# A minibinder against a MarR family transcriptional regulator

The target, a DNA-binding transcriptional regulator of the MarR family from Actinomycetes: MSPTHETPGGSRFGSPDPRRVAAAWSAELDGLDVSPFLIGSAVQRVARHFERAFVRLTRAYSLGPGEMRVLLVLGRSAPTYAVSPTELFRQLLITSGAVSKQIDRLVDVGLVTRVADPDVPRGLLVRLEPAGKEIADAAMREICSSRYSGLEQLDQQEIQACLDMLTRLQQLVEESDADARP

The starting design, a minibinder of 63 residues: GFDLREEARKAFFQAVEEHGASFLDEDDFEEVFNFFRAFYKGADESDEQLDELFKHFLRELFQ

Computed backbone of the complex, before any changes:
Amino acid sequence: MSPTHETPGGSRFGSPDPRRVAAAWSAELDGLDVSPFLIGSAVQRVARHFERAFVRLTRAYSLGPGEMRVLLVLGRSAPTYAVSPTELFRQLLITSGAVSKQIDRLVDVGLVTRVADPDVPRGLLVRLEPAGKEIADAAMREICSSRYSGLEQLDQQEIQACLDMLTRLQQLVEESDADARP
Amino acid sequence: GFDLREEARKAFFQAVEEHGASFLDEDDFEEVFNFFRAFYKGADESDEQLDELFKHFLRELFQ
Repeated sequence: MSPTHETPGGSRFGSPDPRRVAAAWSAELDGLDVSPFLIGSAVQRVARHFERAFVRLTRAYSLGPGEMRVLLVLGRSAPTYAVSPTELFRQLLITSGAVSKQIDRLVDVGLVTRVADPDVPRGLLVRLEPAGKEIADAAMREICSSRYSGLEQLDQQEIQACLDMLTRLQQLVEESDADARP
Repeated sequence: GFDLREEARKAFFQAVEEHGASFLDEDDFEEVFNFFRAFYKGADESDEQLDELFKHFLRELFQ
């Protein structure tokens, strides 16, 4: 019988392995199926690491993560690289009063501009400037590079299986949220 | 006087009713309206003109 060291990631200040936490609950509650908790915990751990990588990336461009997300929305909005407030709201998913400050900073540094919407009287669009396009493209290439997240170790079949399962999971939890809201 | 926020609130919840989106509540209105106000911050438009823009924004958002 080999002793095992149960403390995962010693440099992470003792954060417990989610599987050990889940096993404790399964034992406490007479074999409760804890797989929903395990899935949720695993997703949260991975998302935290992706967010940290994204924040590090944005620092290289002297931008916050919210500002970079605006640039990335615009960077994929060919052919005009200009988006309506509706499109920006939908693409950002989570908005707040901070979006004005994010756009204003991007205007101040010459990465985006507000322009008249030719199809909406007195309406505005946010349009990507050439310098903003250069940054959005460079950032996207870095996000997809081997240095960003370690995903290069997955082969194409593994990548597709991961995408399929995550897409299925997203659909299930979004449907559950819609049904539970009052 | 014209109360932009109150007119926007009425329009939002009318759209919720028309689209059967009763799961959306006051917090959702605040998020949508605050985004809209932030997007048009500094515009020279009157509150009545902003109301027209907000109603257009809602029609597109609920499509």

The site combines a largely hydrophobic helical surface of the target, including Pro85, Thr86, Leu88, Phe89 and Val99, with a loop bearing Val120 and Arg122 and a strand bearing Leu124 and Val126. The binder lays its second and third helices against these, and also reaches Arg181 in the target's tail. Every residue numbered above 63 belongs to the target. All structures and changes in binding described here are predictions, and none has been measured.

Round 1. F23T/L24F alters the loop before the binder's second helix. Phe23 rests against the target's Arg181 and hydrogen bonds to it through the backbone, while Leu24 only grazes it. The predicted effect is neutral, so the starting design stays. Neither new residue keeps a steady contact with the target, which suggests that the original contacts contribute little.

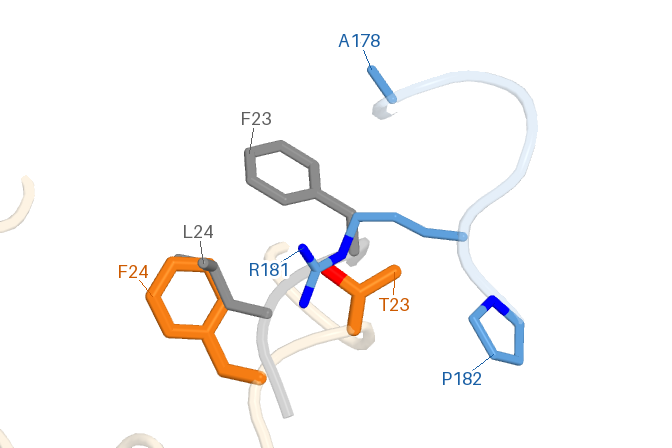
The F23T/L24F swaps, with old side chains in gray, new ones in orange and the target's Ala178, Arg181 and Pro182 in blue. Only one of the repeated predictions is pictured each time, with dashes for its possible hydrogen bonds; only those that persist from model to model count as bonds in the text.

Round 2. F23Y adds a hydroxyl to the binder ring lying against the target's Arg181. Predicted binding is essentially unchanged, and the swap is not kept. Tyr23 still touches Arg181 but lacks the backbone hydrogen bond, and the binder's Ala38 loses its bond to the target's Ser100. The hydroxyl appears to find no useful partner.

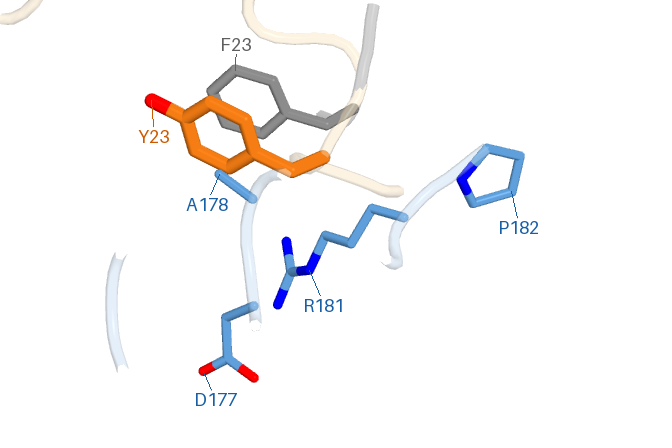
F23Y beside the target's Asp177, Ala178, Arg181 and Pro182.

Round 3. Y40F removes a hydroxyl from the binder's second helix, where Tyr40 contacts the target's Gly123 and Leu124 and hydrogen bonds to the Leu124 backbone. The predicted effect is negative, and tyrosine stays. The variant cannot be placed reliably on the target. Since only the hydroxyl differs, its bond to the strand probably helps fix the binder in position.

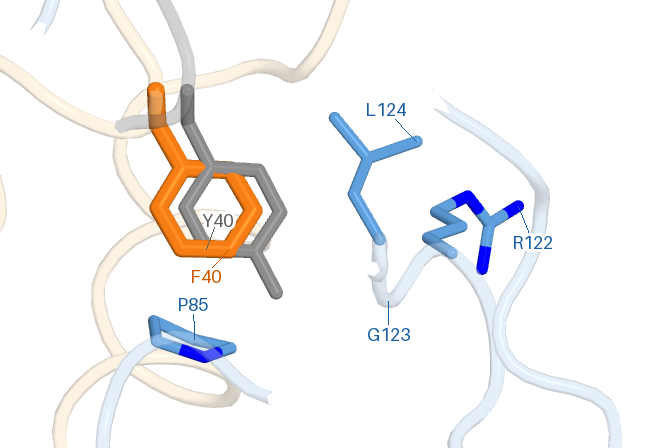
Y40F with the target's Pro85, Arg122, Gly123 and Leu124.

Round 4. D25T replaces an aspartate in the binder's first loop that has no steady target contact. The swap is neutral in the prediction and is set aside. Thr25 finds no lasting partner either, so the change of charge and shape apparently matters little here.

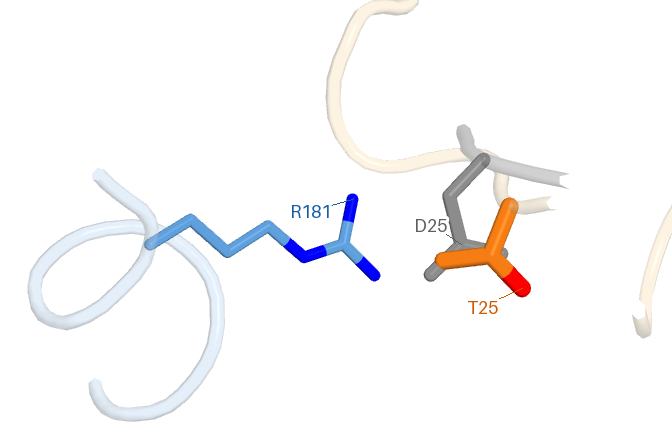
D25T shown with the target's Arg181.

Round 5. E52L/E60L exchanges two glutamates of the binder's third helix for leucines. Glu52 has no steady partner, whereas Glu60 touches and hydrogen bonds to the target's Thr86, and its backbone bonds to Arg90. The predicted effect is negligible, and neither swap is retained. Leu52 stays out of contact, while Leu60 keeps the Thr86 packing and the Arg90 bond. Elsewhere, hydrogen bonds to the target's Thr95 and Ser100 give way to contacts with Arg114 and Asp104. The glutamate's bond to Thr86 seems dispensable.

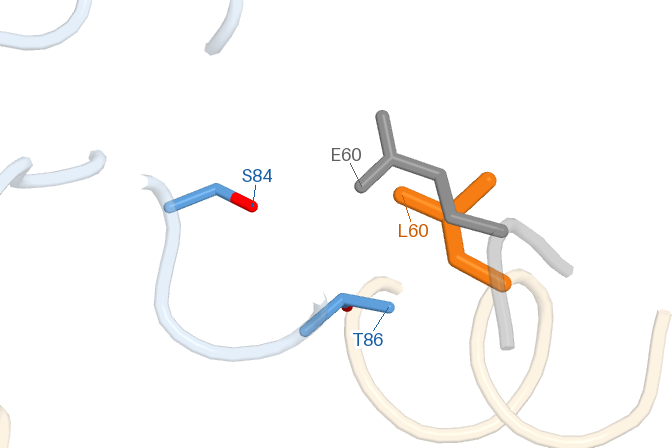
E60L beside the target's Ser84 and Thr86.

Round 6. L53F/H56F puts two phenyl rings on the binder's third helix, where Leu53 meets the target's Arg122 and His56 meets Val120. The predicted effect is strongly negative, and the pair is dropped. No dependable bound arrangement emerges. Added bulk may crowd the target's loop or the binder's own core, but neither swap can be singled out.

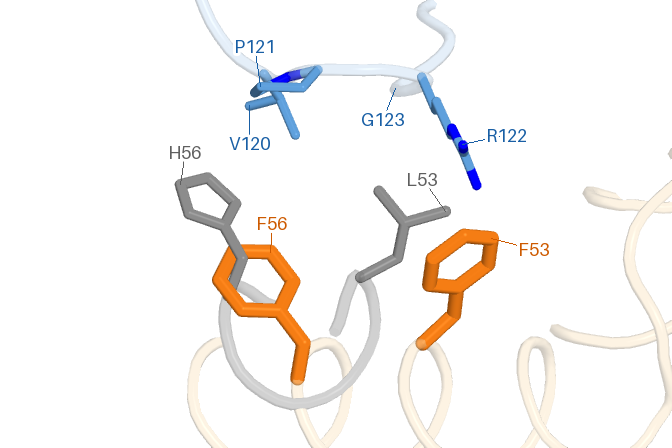
L53F/H56F with the target's loop from Val120 to Gly123.

Round 7. F57W enlarges a ring on the binder's third helix that sits against the target's Pro85, Thr86 and Phe89. This has a negative predicted effect, so Phe57 remains. The variant's position on the target is uncertain. A plausible reading is that the indole is too large for the space among these residues.

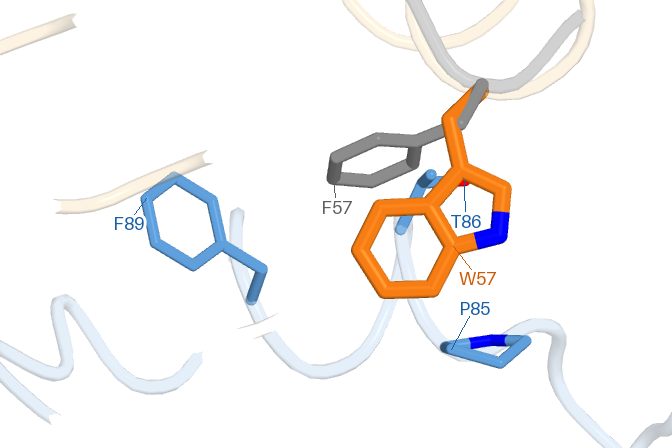
F57W among the target's Pro85, Thr86 and Phe89.

Round 8. Y40F/K41T combines removal of the hydroxyl that bonds to the target's Leu124 with a swap in the adjoining binder loop. There Lys41 touches the target's Ser100 and forms a salt bridge with Asp104. Against the best design so far, the predicted effect is negative, and both swaps are discarded. The complex cannot be modelled with confidence. Y40F alone behaves similarly, so the result need not reflect the loss of lysine.

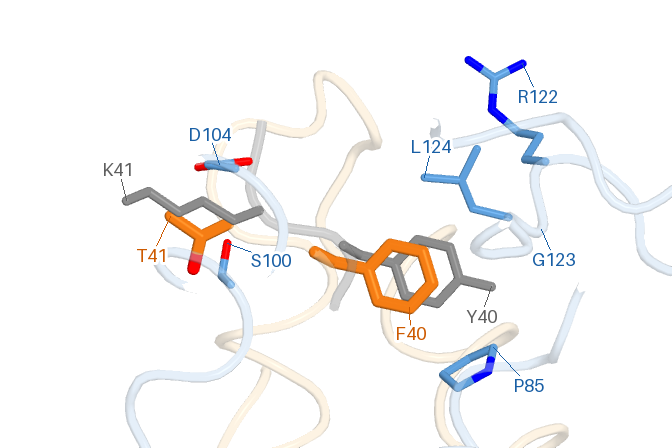
Y40F/K41T with the target's Ser100, Asp104, Gly123 and Leu124.

Round 9. F39L/E45Q changes the binder's second helix and the following loop. Phe39 lies among the target's Ser84, Pro85, Leu88 and Leu124 to Val126, with a backbone bond to Arg114, while Glu45 forms a salt bridge with Arg122. The predicted effect is negative, leaving the starting design in place. No trustworthy pose is found. Leucine may underfill the space between helix and strand, and glutamine cannot form the salt bridge, so either could be responsible.

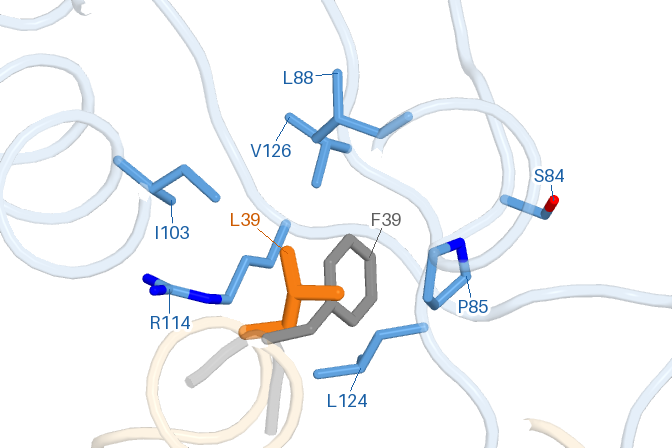
F39L among the target's Pro85, Leu88, Ile103, Leu124 and Val126.

Round 10. F23E substitutes an acid for the binder ring that contacts the target's Arg181. The prediction shows no appreciable effect, and the swap is passed over. Despite their opposite charges, Glu23 only brushes Arg181, while hydrogen bonds to the target's Thr95 and Ser100 again give way to contacts with Arg114 and Asp104. With threonine, tyrosine and glutamate all tolerated, position 23 seems indifferent to its side chain.

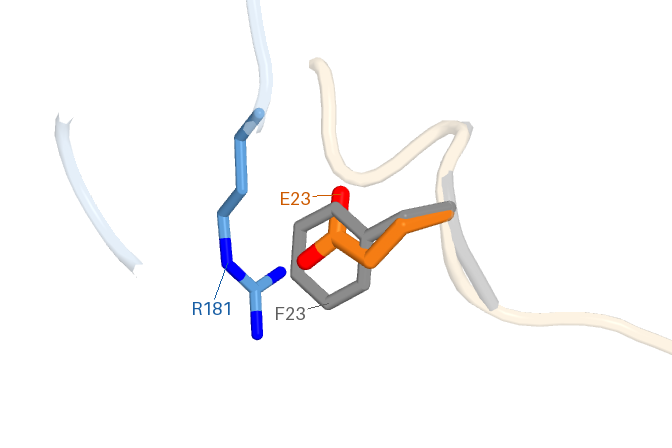
F23E and the target's Arg181, with the old binder laid onto the new pose.

Round 11. E60R reverses the charge of the binder glutamate that contacts the target's Thr86 and, through its backbone, Arg90. The predicted effect is strongly positive, and this becomes the best design so far. Arg60 keeps the Thr86 packing and the Arg90 bond and adds a salt bridge to the target's Asp117. The binder's Phe57 gains a backbone bond to Thr86, its Phe39 trades Arg114 for Ile103, and its Ala38 shifts from Ser100 to Gly97. Removing the acid in round 5 changes little, so the gain probably comes from arginine's reach and positive charge.

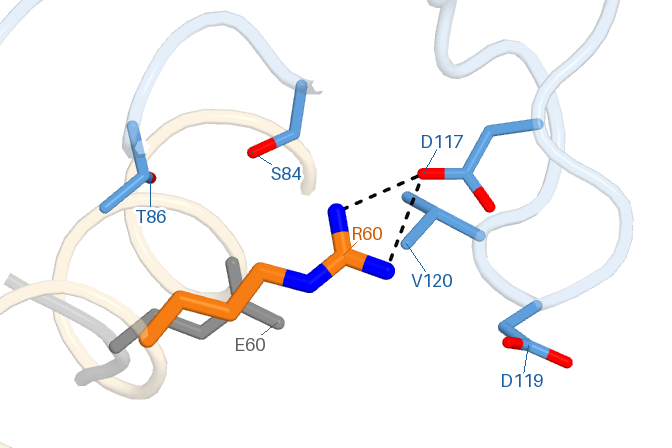
E60R with the target's Ser84, Thr86, Asp117, Asp119 and Val120.

Round 12. F57Y, made on the design carrying Arg60, adds a hydroxyl to the binder ring that meets the target's Pro85, Thr86 and Phe89. A large negative effect is predicted, and phenylalanine is kept. Tyr57 loses the Phe89 contact and the backbone bond to Thr86, and new contacts elsewhere with the target's Leu92, Thr95 and Ser100 do not compensate. Taken with F57W, this suggests a snug site with little room for a larger or more polar ring.

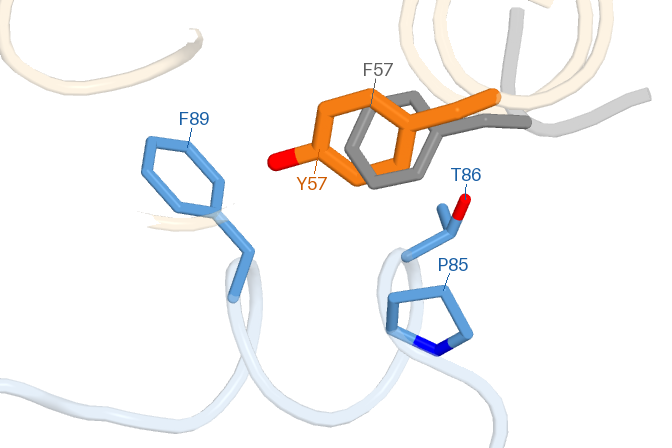
F57Y among the target's Pro85, Thr86 and Phe89.

Round 13. A38G/E45Y removes the methyl group of the binder's Ala38, which touches the target's Gly97 from the second helix, and replaces the loop glutamate paired with Arg122. The predicted effect is positive, and both swaps join E60R. Gly38 makes a hydrogen bond with the target's Ser100, backbone to backbone, while Tyr45 lies against Arg122 and bonds to its backbone. Glycine may let the helix approach more closely, and tyrosine may usefully replace the salt bridge, but their contributions cannot be separated.

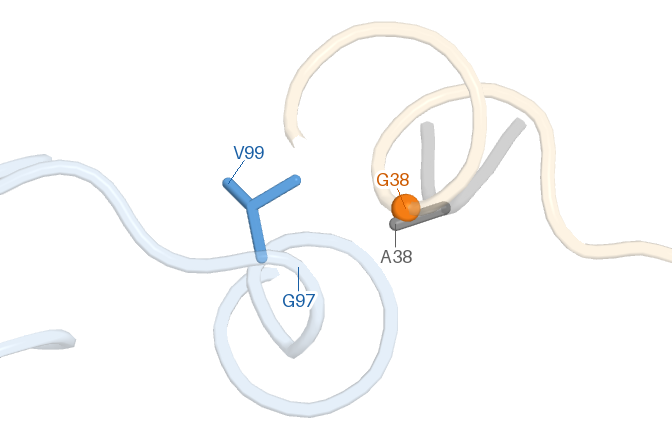
A38G beside the target's Gly97 and Val99.

Round 14. F35M/H56K alters both contacting helices of the binder. Phe35 nestles among the target's Pro85, Leu88, Phe89, Leu92 and Val99, and His56 touches Val120. The pair has a strongly negative predicted effect and is rejected. With no reliable pose, new contacts cannot be assigned. Flexible methionine may cover the hydrophobic patch less well than a flat ring, although lysine could also be at fault.

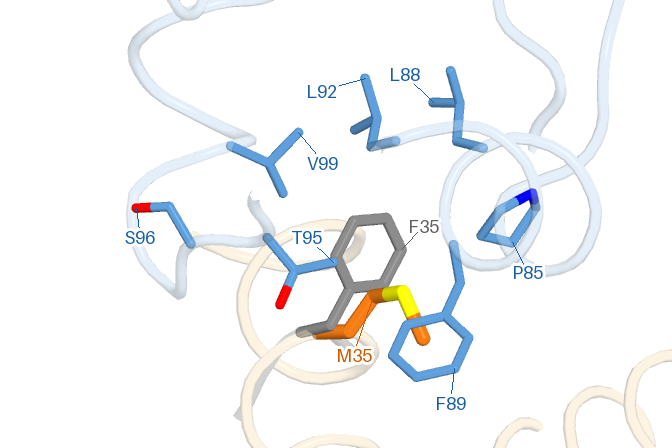
F35M laid onto the earlier design's pose, with the target's Pro85, Leu88, Phe89, Leu92 and Val99.

Round 15. G38Y places a large ring where the binder's backbone bonds to that of the target's Ser100. The predicted effect is negative, so glycine stays. Tyr38 touches Ser100 without that bond. The binder's Lys41 gains a salt bridge to Asp104, but polar links to the target's Thr95 and Arg181 disappear. Bulk at this close approach probably displaces the second helix.

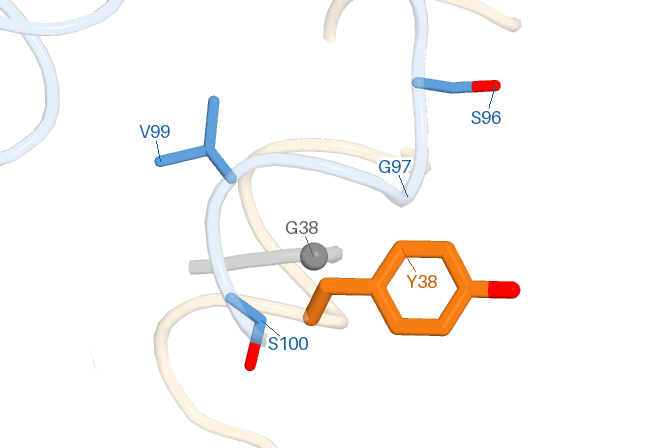
G38Y with the target's Ser96, Gly97, Val99 and Ser100.

Round 16. H19N/V32A changes His19, which makes no steady target contact from the binder's first helix, and Val32, which meets the target's Phe89 from the second. Here the predicted effect is positive, and both swaps are carried forward. Asn19 remains out of contact, Ala32 still touches Phe89, and the binder's Arg60 now also reaches Ser84. A smaller side chain may let the helix settle against Phe89, but the contacts do not clearly explain the gain or assign it to either swap.

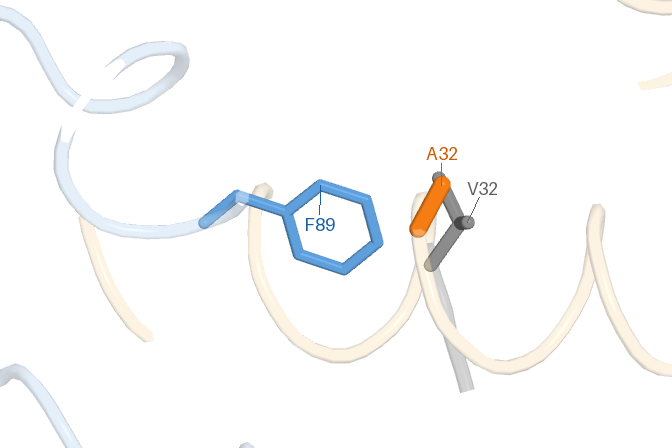
V32A beside the target's Phe89.

Round 17. L24P/F35E replaces the binder's Leu24, in glancing contact with the target's Arg181, and Phe35, the ring in the hydrophobic patch. The predicted effect is large and negative, and neither swap is adopted. Pro24 has no steady partner. Glu35 touches the target's Phe89 and Val99 and bonds to the Ser100 backbone, but loses Pro85, Leu88 and Leu92, and the binder's polar links to Arg181 vanish. Placing a charge among nonpolar groups is a likely cost, and proline may also distort the loop.

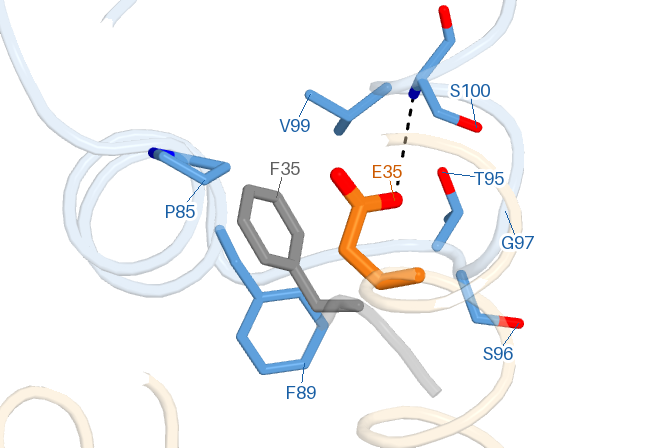
F35E with the target's Pro85, Phe89, Val99 and Ser100.

Round 18. D25K/Q63M reverses the charge of the binder's Asp25, which by now forms a salt bridge with the target's Arg181, and replaces the terminal Gln63, which skims Arg90. The predicted effect is neutral, and the best design so far stands. Lys25 contacts the target's Pro182 instead, the binder's Phe23 loses its backbone bond to Arg181, and Met63 hardly meets Arg90. These links to the target's tail again appear to be worth little.

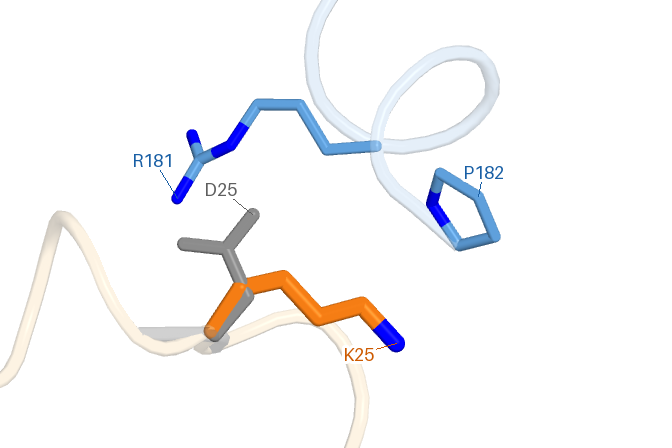
D25K beside the target's Arg181 and Pro182.

The best design overall comes from round 16 and carries H19N/V32A/A38G/E45Y/E60R. Relative to the start, the predicted effect is strongly positive, and the interface is modelled with confidence.

Its sequence: GFDLREEARKAFFQAVEENGASFLDEDDFEEAFNFFRGFYKGADYSDEQLDELFKHFLRRLFQ

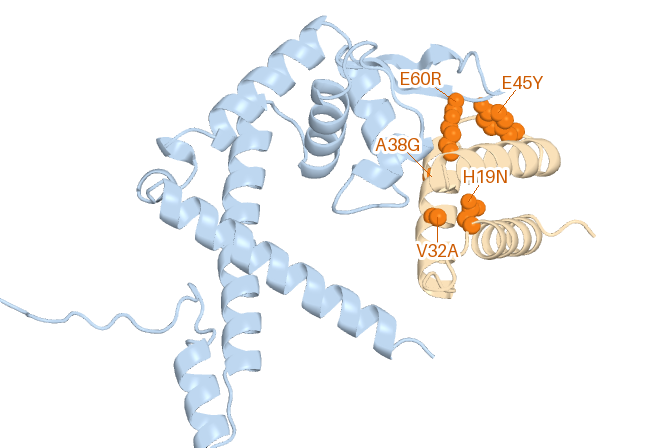
The final complex, with the target in pale blue, the binder in pale orange and side chains that differ from the start as orange spheres.

The predictions favor a binder built around an aromatic core. Phe35 covers the target's patch around Leu88, Phe89 and Val99, Phe39 fits between helix and strand, and Phe57 meets Pro85, Thr86 and Phe89. Tyr40 adds a hydroxyl for the target's Leu124 backbone. Single swaps support the choices at binder positions 40 and 57, whereas the evidence at 35 and 39 comes from pairs.

Around this core, the clearest predicted gain comes from arginine at binder position 60, within reach of the target's Asp117. Small residues at 32 and 38 and tyrosine at 45, against the target's Arg122, are also favored, each as part of a pair. The predictions argue against a larger or more polar ring at 57, bulk at 38 and loss of the hydroxyl at 40. With less certainty about the individual swaps, they also discourage removing the rings at 35 and 39 or placing phenylalanines at both 53 and 56. Swaps at binder positions 23 and 25, facing the target's tail, make little difference to predicted binding.